# Mutating a nanobody against a Weissella glutaredoxin

The starting design is a 122-residue nanobody, modelled against a glutaredoxin family protein from Weissella viridescens.

Target sequence: MEVTVYSKNNCGKCSFVKNNLKQFGVDFKEINVDEDDKERAKLNAKGISSMPYVEYEGGSFTGVDIIGLKAIKELANDL

Starting nanobody: QVQLQESGGGLVQPGGSLTLSCAASGYASDAGTDGWFRQAPGKENEGVAAIDVAYPFETYADSVKGRFTISRDNAKDTVYLRMNSLKPEDTAIYYCASWPYYYDYDDDFDYWGQGTQVTVSS

Structure prediction before any mutation:
Amino acid sequence: MEVTVYSKNNCGKCSFVKNNLKQFGVDFKEINVDEDDKERAKLNAKGISSMPYVEYEGGSFTGVDIIGLKAIKELANDL
Amino acid sequence: QVQLQESGGGLVQPGGSLTLSCAASGYASDAGTDGWFRQAPGKENEGVAAIDVAYPFETYADSVKGRFTISRDNAKDTVYLRMNSLKPEDTAIYYCASWPYYYDYDDDFDYWGQGTQVTVSS
């Protein structure tokens, strides 16, 4: 299962979300939008300006969405 | 407009305990996430614990797991953080926060308290 976490510098919410995914044993790709102007612009064009932004096979969410994190954990355990 | 007020901070010796409270007033949501974050001098803001408002599910940072407990009293719209086995590394300003679900496509819509200082020192 592919999980992508878009993050920014100095982001406690981003760190918390990433730490939860690590606790769940879920591998993820991280894209720091403060280090990637093209990715920031891509997300802004979609109307996404809040970090963290998380994409996975079952959907996407922004911020500290612990029900979304739980859904990722359950999908990973099914595999 | 939700207003959050933290209380329960203070000075405690290593190994001690504190319980933080976060009372919410104003407009509230039946769904969302409540949580605690902290910031120590010269450090980044760090998420500590989060709890779902409606469903009994909570998560913790690795650094506090087993020592801290988050809970919510839905009748009082109050979130608690019980902190046991406190260490000097836990010294920080602790902020409560709330993210209602009905604001999902603007996750920067969040409510934060003013913060309460916790100092763990001998």

Numbering runs sequentially along each chain, without an antibody scheme. The nanobody's CDR2 rests on the target's F16, I66, I67 and K70, while T33 in CDR1 hydrogen-bonds to the backbone of target V64. In CDR3, W99 lies against target K13 and V64, and D108 and D110 form salt bridges with that lysine. Framework residues reach target G12, K13 and Q23.

All structures and outcomes here are predictions, with no measured affinities behind them.

## Trial 1: P to R at position 100, Y to N at 101, F to D at 109

Of these CDR3 residues, only Y101 reaches the target, grazing its D65. The variant outperforms the start in silico and becomes the best design so far. None of the new residues makes a steady contact, but nearby Y102 and Y105 now pack against target D65 and I48, so the loop may be settling differently.

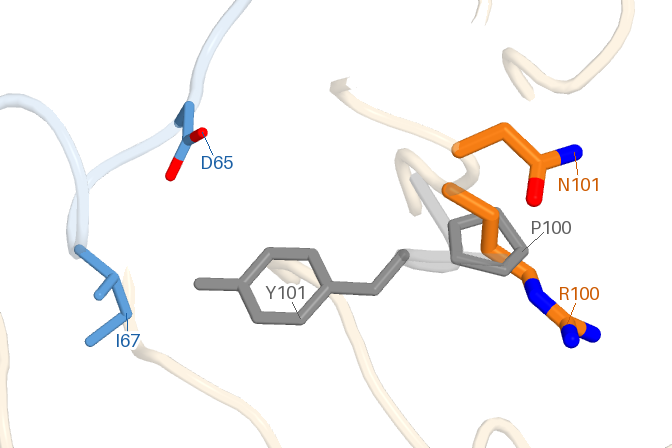
Y to N at position 101 and P to R at 100 near target D65 and I67, with old side chains gray, new ones orange and target residues blue. These views use one predicted model apiece and draw its polar contacts as dashes; the text goes by what most predictions agree on, which may be fewer bonds.

## Trial 2: F to E at position 57, Y to P at 105

F57 in CDR2 rests on target I66 and K70, and Y105 in CDR3 on target G47, I48, Y53 and T62. In silico, the pair underperforms the best design so far. The pose shifts, E57 forms a salt bridge with target K70, and P105 makes no steady contact. The new charge pair apparently cannot offset lost packing or a stiffer loop.

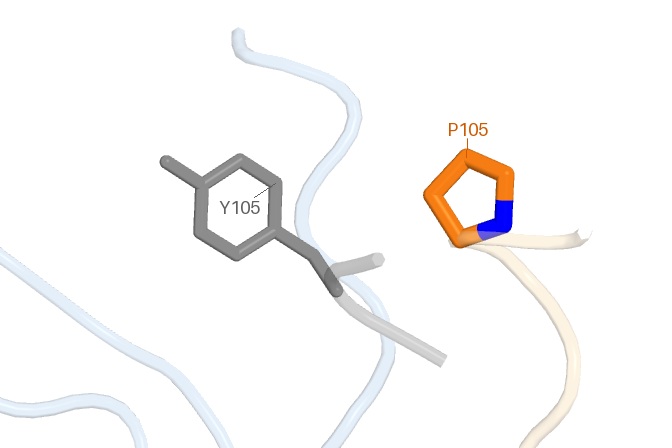
Y to P at position 105, with the old binder laid onto the new pose.

## Trial 3: A to W at position 50, D to Y at 52

These CDR2 residues pack against the target, A50 on F16 and I66, D52 on I66 and I67. The variant underperforms by a wide margin in silico, and no reliable binding arrangement emerges. Aromatic rings often suit greasy surfaces, but these may not fit.

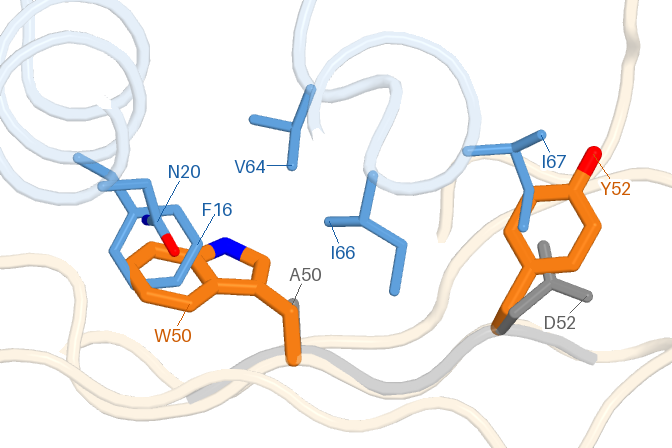
A to W at position 50 and D to Y at 52, laid onto the earlier pose beside target F16, I66 and I67.

## Trial 4: A to I at position 31, G to S at 32

Neither CDR1 residue touches the target consistently. Together the mutations outperform the best design so far in silico and are carried forward. The new side chains also stay clear, yet binder N101 now packs on target T62 and hydrogen-bonds to the V64 backbone, while T33 and D52 lose packing on target I66. The benefit is probably indirect, through loop shape.

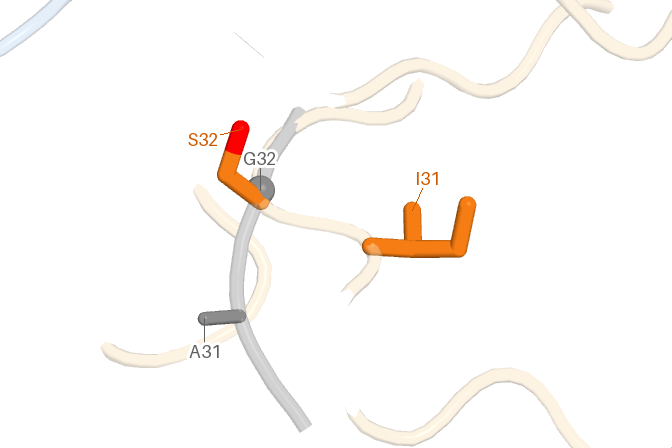
A to I at position 31 and G to S at 32, with the old binder laid onto the new pose.

## Trial 5: T to V at position 33, N to L at 101

T33 and N101 both hydrogen-bond to the backbone of target V64, and N101 also packs on target T62 and D65. The result is a tie in silico, and neither mutation is kept. Both bonds vanish with the polar groups, though L101 still rests on D65. A new salt bridge from binder D107 to target K13 may compensate.

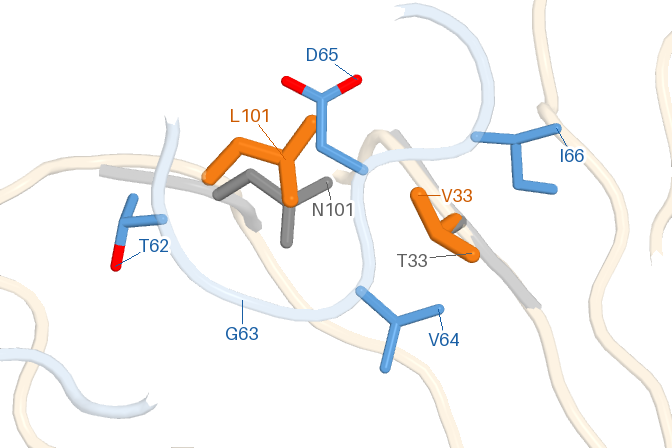
N to L at position 101 and T to V at 33 beside target T62, V64 and D65.

## Trial 6: Y to I at position 55, D to N at 110

Y55 in CDR2 leans on target I67, and D110 in CDR3 pairs with target K13. This combination underperforms in silico. I55 preserves its packing, but neutral N110 only brushes the lysine, and binder W99 loses its packing there too. The missing charge is the likelier cause.

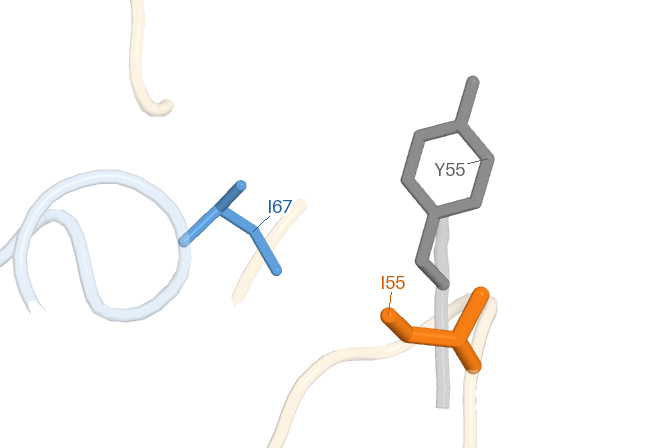
Y to I at position 55 beside target I67.

## Trial 7: Y to F at position 105, D to A at 110

Y105 now only skims target S49 and S50, while D110 holds its salt bridge to target K13. In silico the variant underperforms badly, with no dependable pose. Phenylalanine merely drops a hydroxyl, so suspicion again falls on losing the acid.

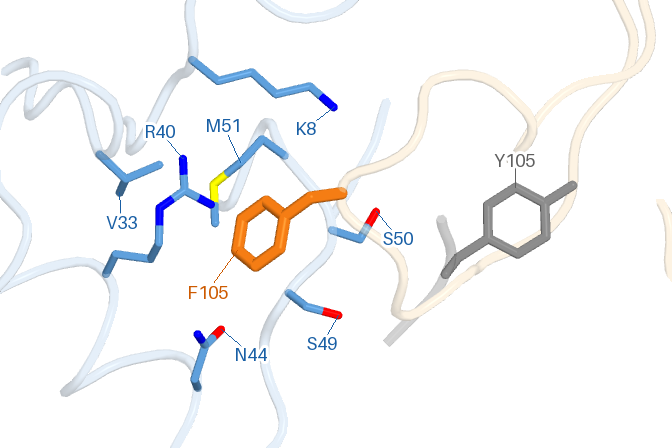
Y to F at position 105, laid onto the earlier pose near target K8, S49 and S50.

## Trial 8: Y to V at position 105, D to G at 107

Alongside Y105's light touch on the target's serines, D107 forms a salt bridge with target K8. The changed loop underperforms in silico. Neither replacement keeps a steady contact, and binder Y103 slips off target I48. Glycine removes a charge and adds flexibility, and either could hurt.

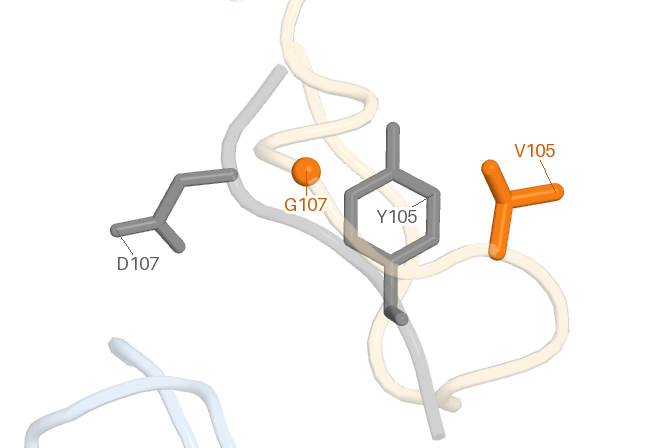
Y to V at position 105 and D to G at 107, with the old binder laid onto the new pose.

## Trial 9: A to E at position 54, Y to P at 105

A54 in CDR2 has no regular partner, and Y105 grazes target S49 and S50. The variant underperforms the best design so far in silico. Neither new residue engages the target, and binder Y55 and N101 lose packing on target I67 and T62. Proline may distort CDR3, although its effect is not isolated.

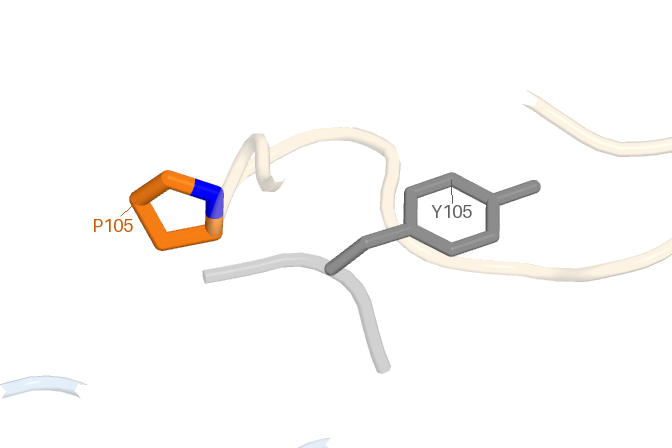
Y to P at position 105, with the old binder laid onto the new pose.

## Trial 10: Y to M at position 55, D to S at 104

Y55 packs on target I67, and D104 in CDR3 brushes target G47, S49 and S50. Performance in silico is about level, so the mutations are dropped. M55 touches I67 only lightly, and S104 keeps the same faint contacts. Neither original side chain seems essential.

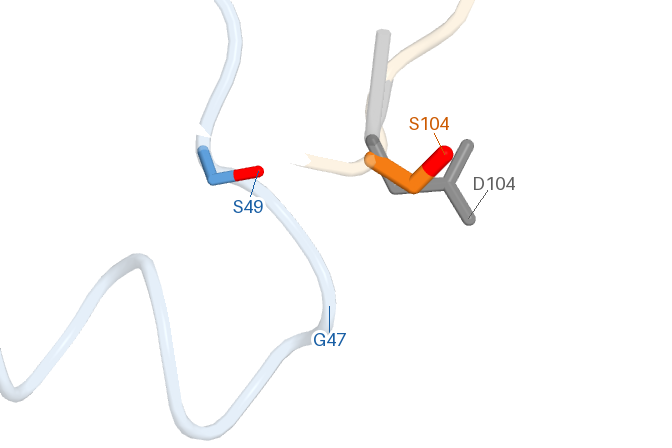
D to S at position 104 near target G47 and S49.

## Trial 11: W to K at position 99, N to P at 101, D to T at 104

W99 packs on target K13 and V64 and, like N101, bonds to the V64 backbone. D104 lightly touches the target loop around G47. These mutations underperform in silico. T104 gains a hydrogen bond to the G47 backbone, but K99 leaves K13, P101 disengages, and both V64 bonds disappear. Lysine is probably a poor neighbour for the target's own lysine.

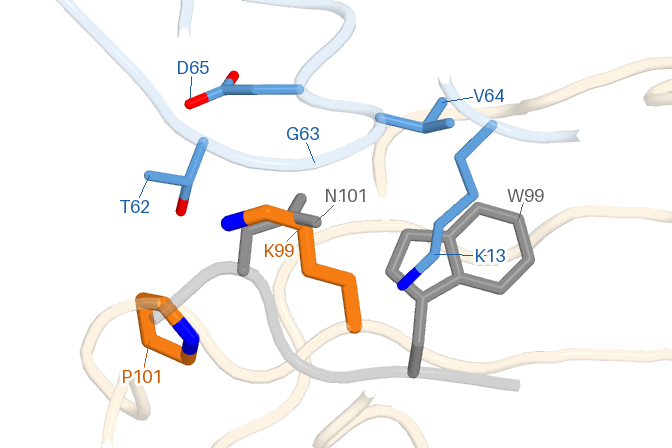
W to K at position 99 and N to P at 101 near target K13, T62 and V64.

## Trial 12: N to W at position 101, D to W at 110

N101 bonds to the backbone of target V64, and D110 pairs with target K13. With tryptophan at both, the design underperforms heavily in silico and finds no trustworthy pose. Crowding and the lost charge are both plausible causes.

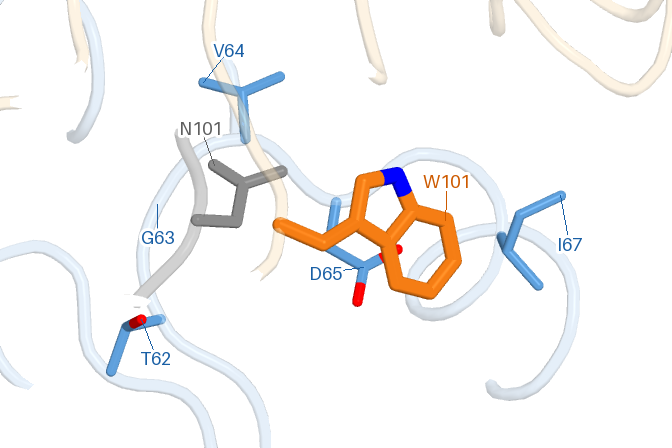
N to W at position 101, shown with target T62, V64 and D65.

## Trial 13: Y to P at position 103, D to R at 104, Y to R at 105

Y103 packs on target I48, Y53, F61 and T62 and hydrogen-bonds with target S49, S50 and S60. Its CDR3 neighbours touch only lightly. The variant holds even in silico and is not adopted. P103 just grazes T62 and the arginines make faint contacts, while binder Y102 gains a backbone bond to T62. The contacts do not explain why so much loss costs so little.

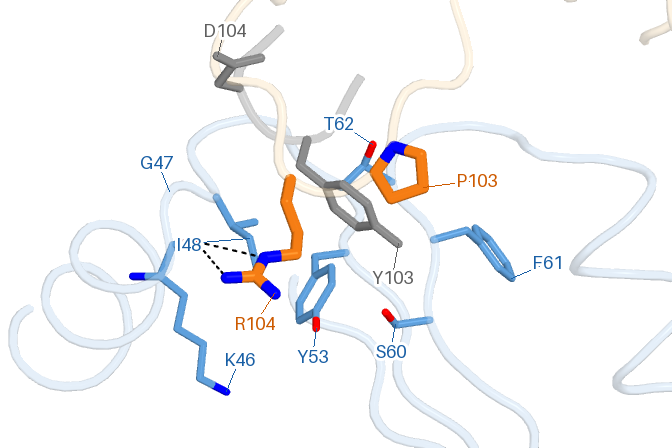
Y to P at position 103 and D to R at 104 near target I48, Y53 and T62.

## Trial 14: A to S at position 50, D to N at 52, Y to F at 102

Binder A50 sits on target F16, D52 skims target I66 and I67, and Y102 skims target S50 and T62. In silico, these conservative swaps underperform by a long way. The new serine still packs on F16, but binder Y55 loses its packing on I67 and T59 its hydrogen bond to target N20. Small changes here may unseat CDR2.

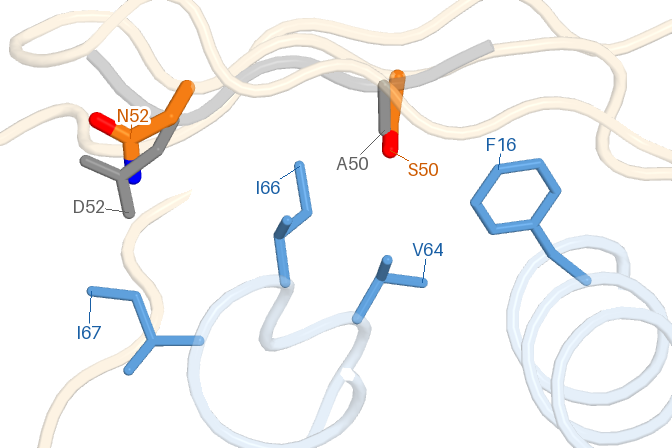
A to S at position 50 and D to N at 52 near target F16, I66 and I67.

## Trial 15: I to V at position 51, Y to S at 105

I51 in CDR2 brushes target I66, and Y105 brushes target S49 and S50. Little changes in silico, and the best design so far stays. The smaller residues keep the same light contacts, suggesting that position 105 needs no ring.

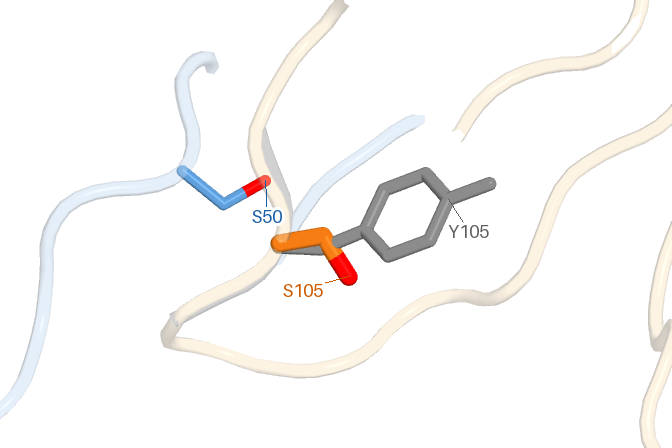
Y to S at position 105 near target S50.

## Trial 16: I to F at position 51, F to S at 57, Y to F at 102

F57 rests on target I67 and K70, while I51 and Y102 make only glancing contacts. This set draws level in silico and is left behind. S57 trades packing for a hydrogen bond to K70, and binder T59 picks up target I66. Tolerance of F102 here points to the CDR2 mutations as the likelier problem in trial 14.

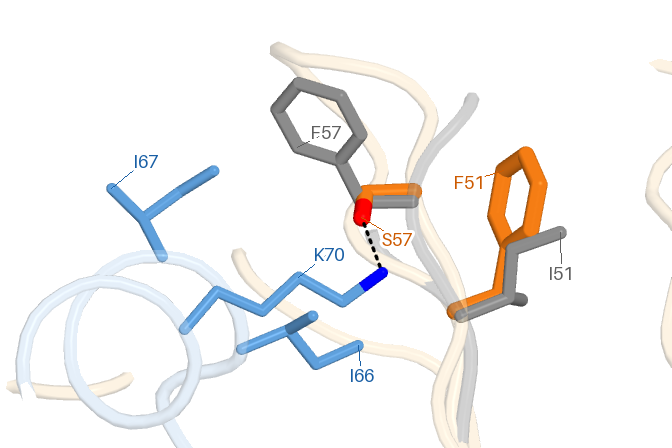
F to S at position 57 and I to F at 51 near target I66, I67 and K70.

## Trial 17: E to T at position 58, Y to P at 103

E58 in CDR2 grazes target I66 and K70, and Y103 spreads across target I48, Y53, F61 and T62. The pair outperforms the best design so far in silico and replaces it. P103 retains the I48 packing and the backbone bonds with target S49 and S50. T58 still only grazes, but its neighbours F57 and T59 gain target I66. Proline may steady CDR3, though it brought no gain with different partners in trial 13, so neither mutation earns sole credit.

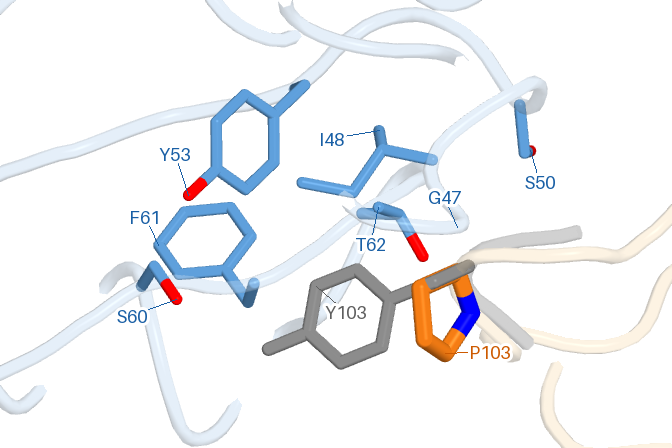
Y to P at position 103 near target I48, S50 and Y53.

## Trial 18: Y to P at position 105, D to G at 106

Y105 skims target S49 and S50, and its CDR3 neighbour D106 has no steady partner. The variant underperforms in silico. P105 only brushes target G47 and G106 stays clear, while binder P103 loses its hold on target I48 and S49, and N101 its bond to target V64. An altered loop backbone is the likely reason.

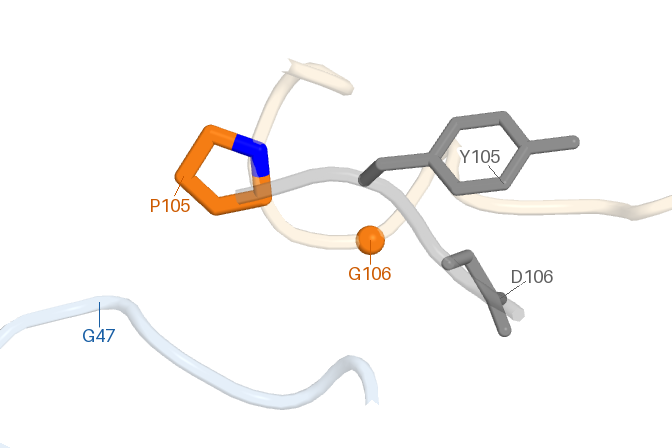
Y to P at position 105 and D to G at 106 near target G47, with the old binder laid onto the new pose.

## Trial 19: N to Y at position 101, Y to L at 102, Y to L at 105

N101 and Y102 make backbone hydrogen bonds to target T62, N101 also bonds to target V64, and Y105 touches lightly. In silico, the variant underperforms sharply. L105 gains contacts with target G47 and S49, but the bonds to T62 and V64 are gone. A ring at 101 may push the loop away from this stretch.

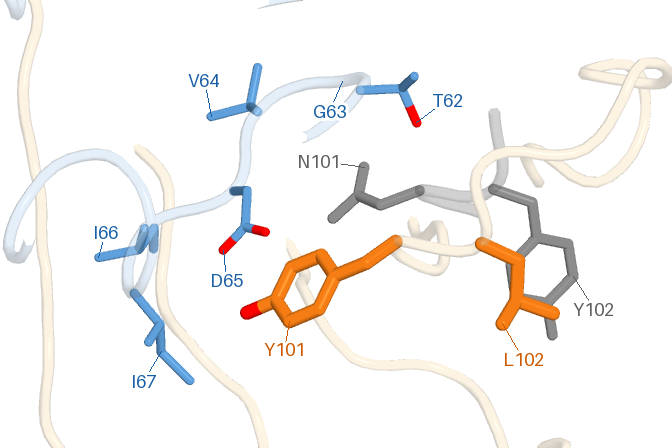
N to Y at position 101 and Y to L at 102 near target T62, V64 and D65.

## The resulting design

The overall best comes from trial 17 and carries the mutations of trials 1, 4 and 17. It far outperforms the start in silico, with a confidently predicted interface.

Final nanobody: QVQLQESGGGLVQPGGSLTLSCAASGYASDISTDGWFRQAPGKENEGVAAIDVAYPFTTYADSVKGRFTISRDNAKDTVYLRMNSLKPEDTAIYYCASWRNYPDYDDDDDYWGQGTQVTVSS

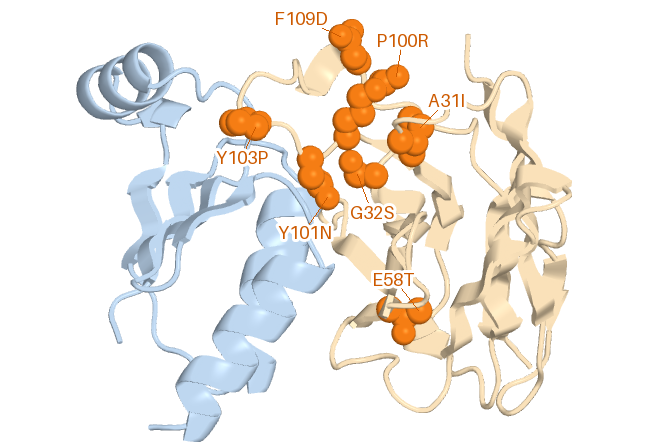
The final complex, with the target pale blue, the binder pale orange and side chains that differ from the start as orange spheres.

## What this target wants

The predictions favor acids facing the target's lysines: binder D110 pairs with K13, and D107 with K8 and K13. Every variant lacking either acid underperforms, though always alongside another mutation.

Along the target's T62 to D65, they favor W99 and a modest side chain at binder position 101. Asparagine there joins T33 in bonding to the V64 backbone, but a nonpolar leucine and valine pair does about as well. Binder P103 fits against target I48 while bonding backbone to backbone with S49 and S50.

The target's F16, I66 and I67 are covered by binder A50, Y55, F57 and T59, with T59 also bonding to target N20. Positions 55 and 57 tolerate some substitution, whereas the predictions favor leaving A50 and D52 alone. They also argue against aromatics at 101 and proline at 105, although serine or arginine at 105 is tolerated.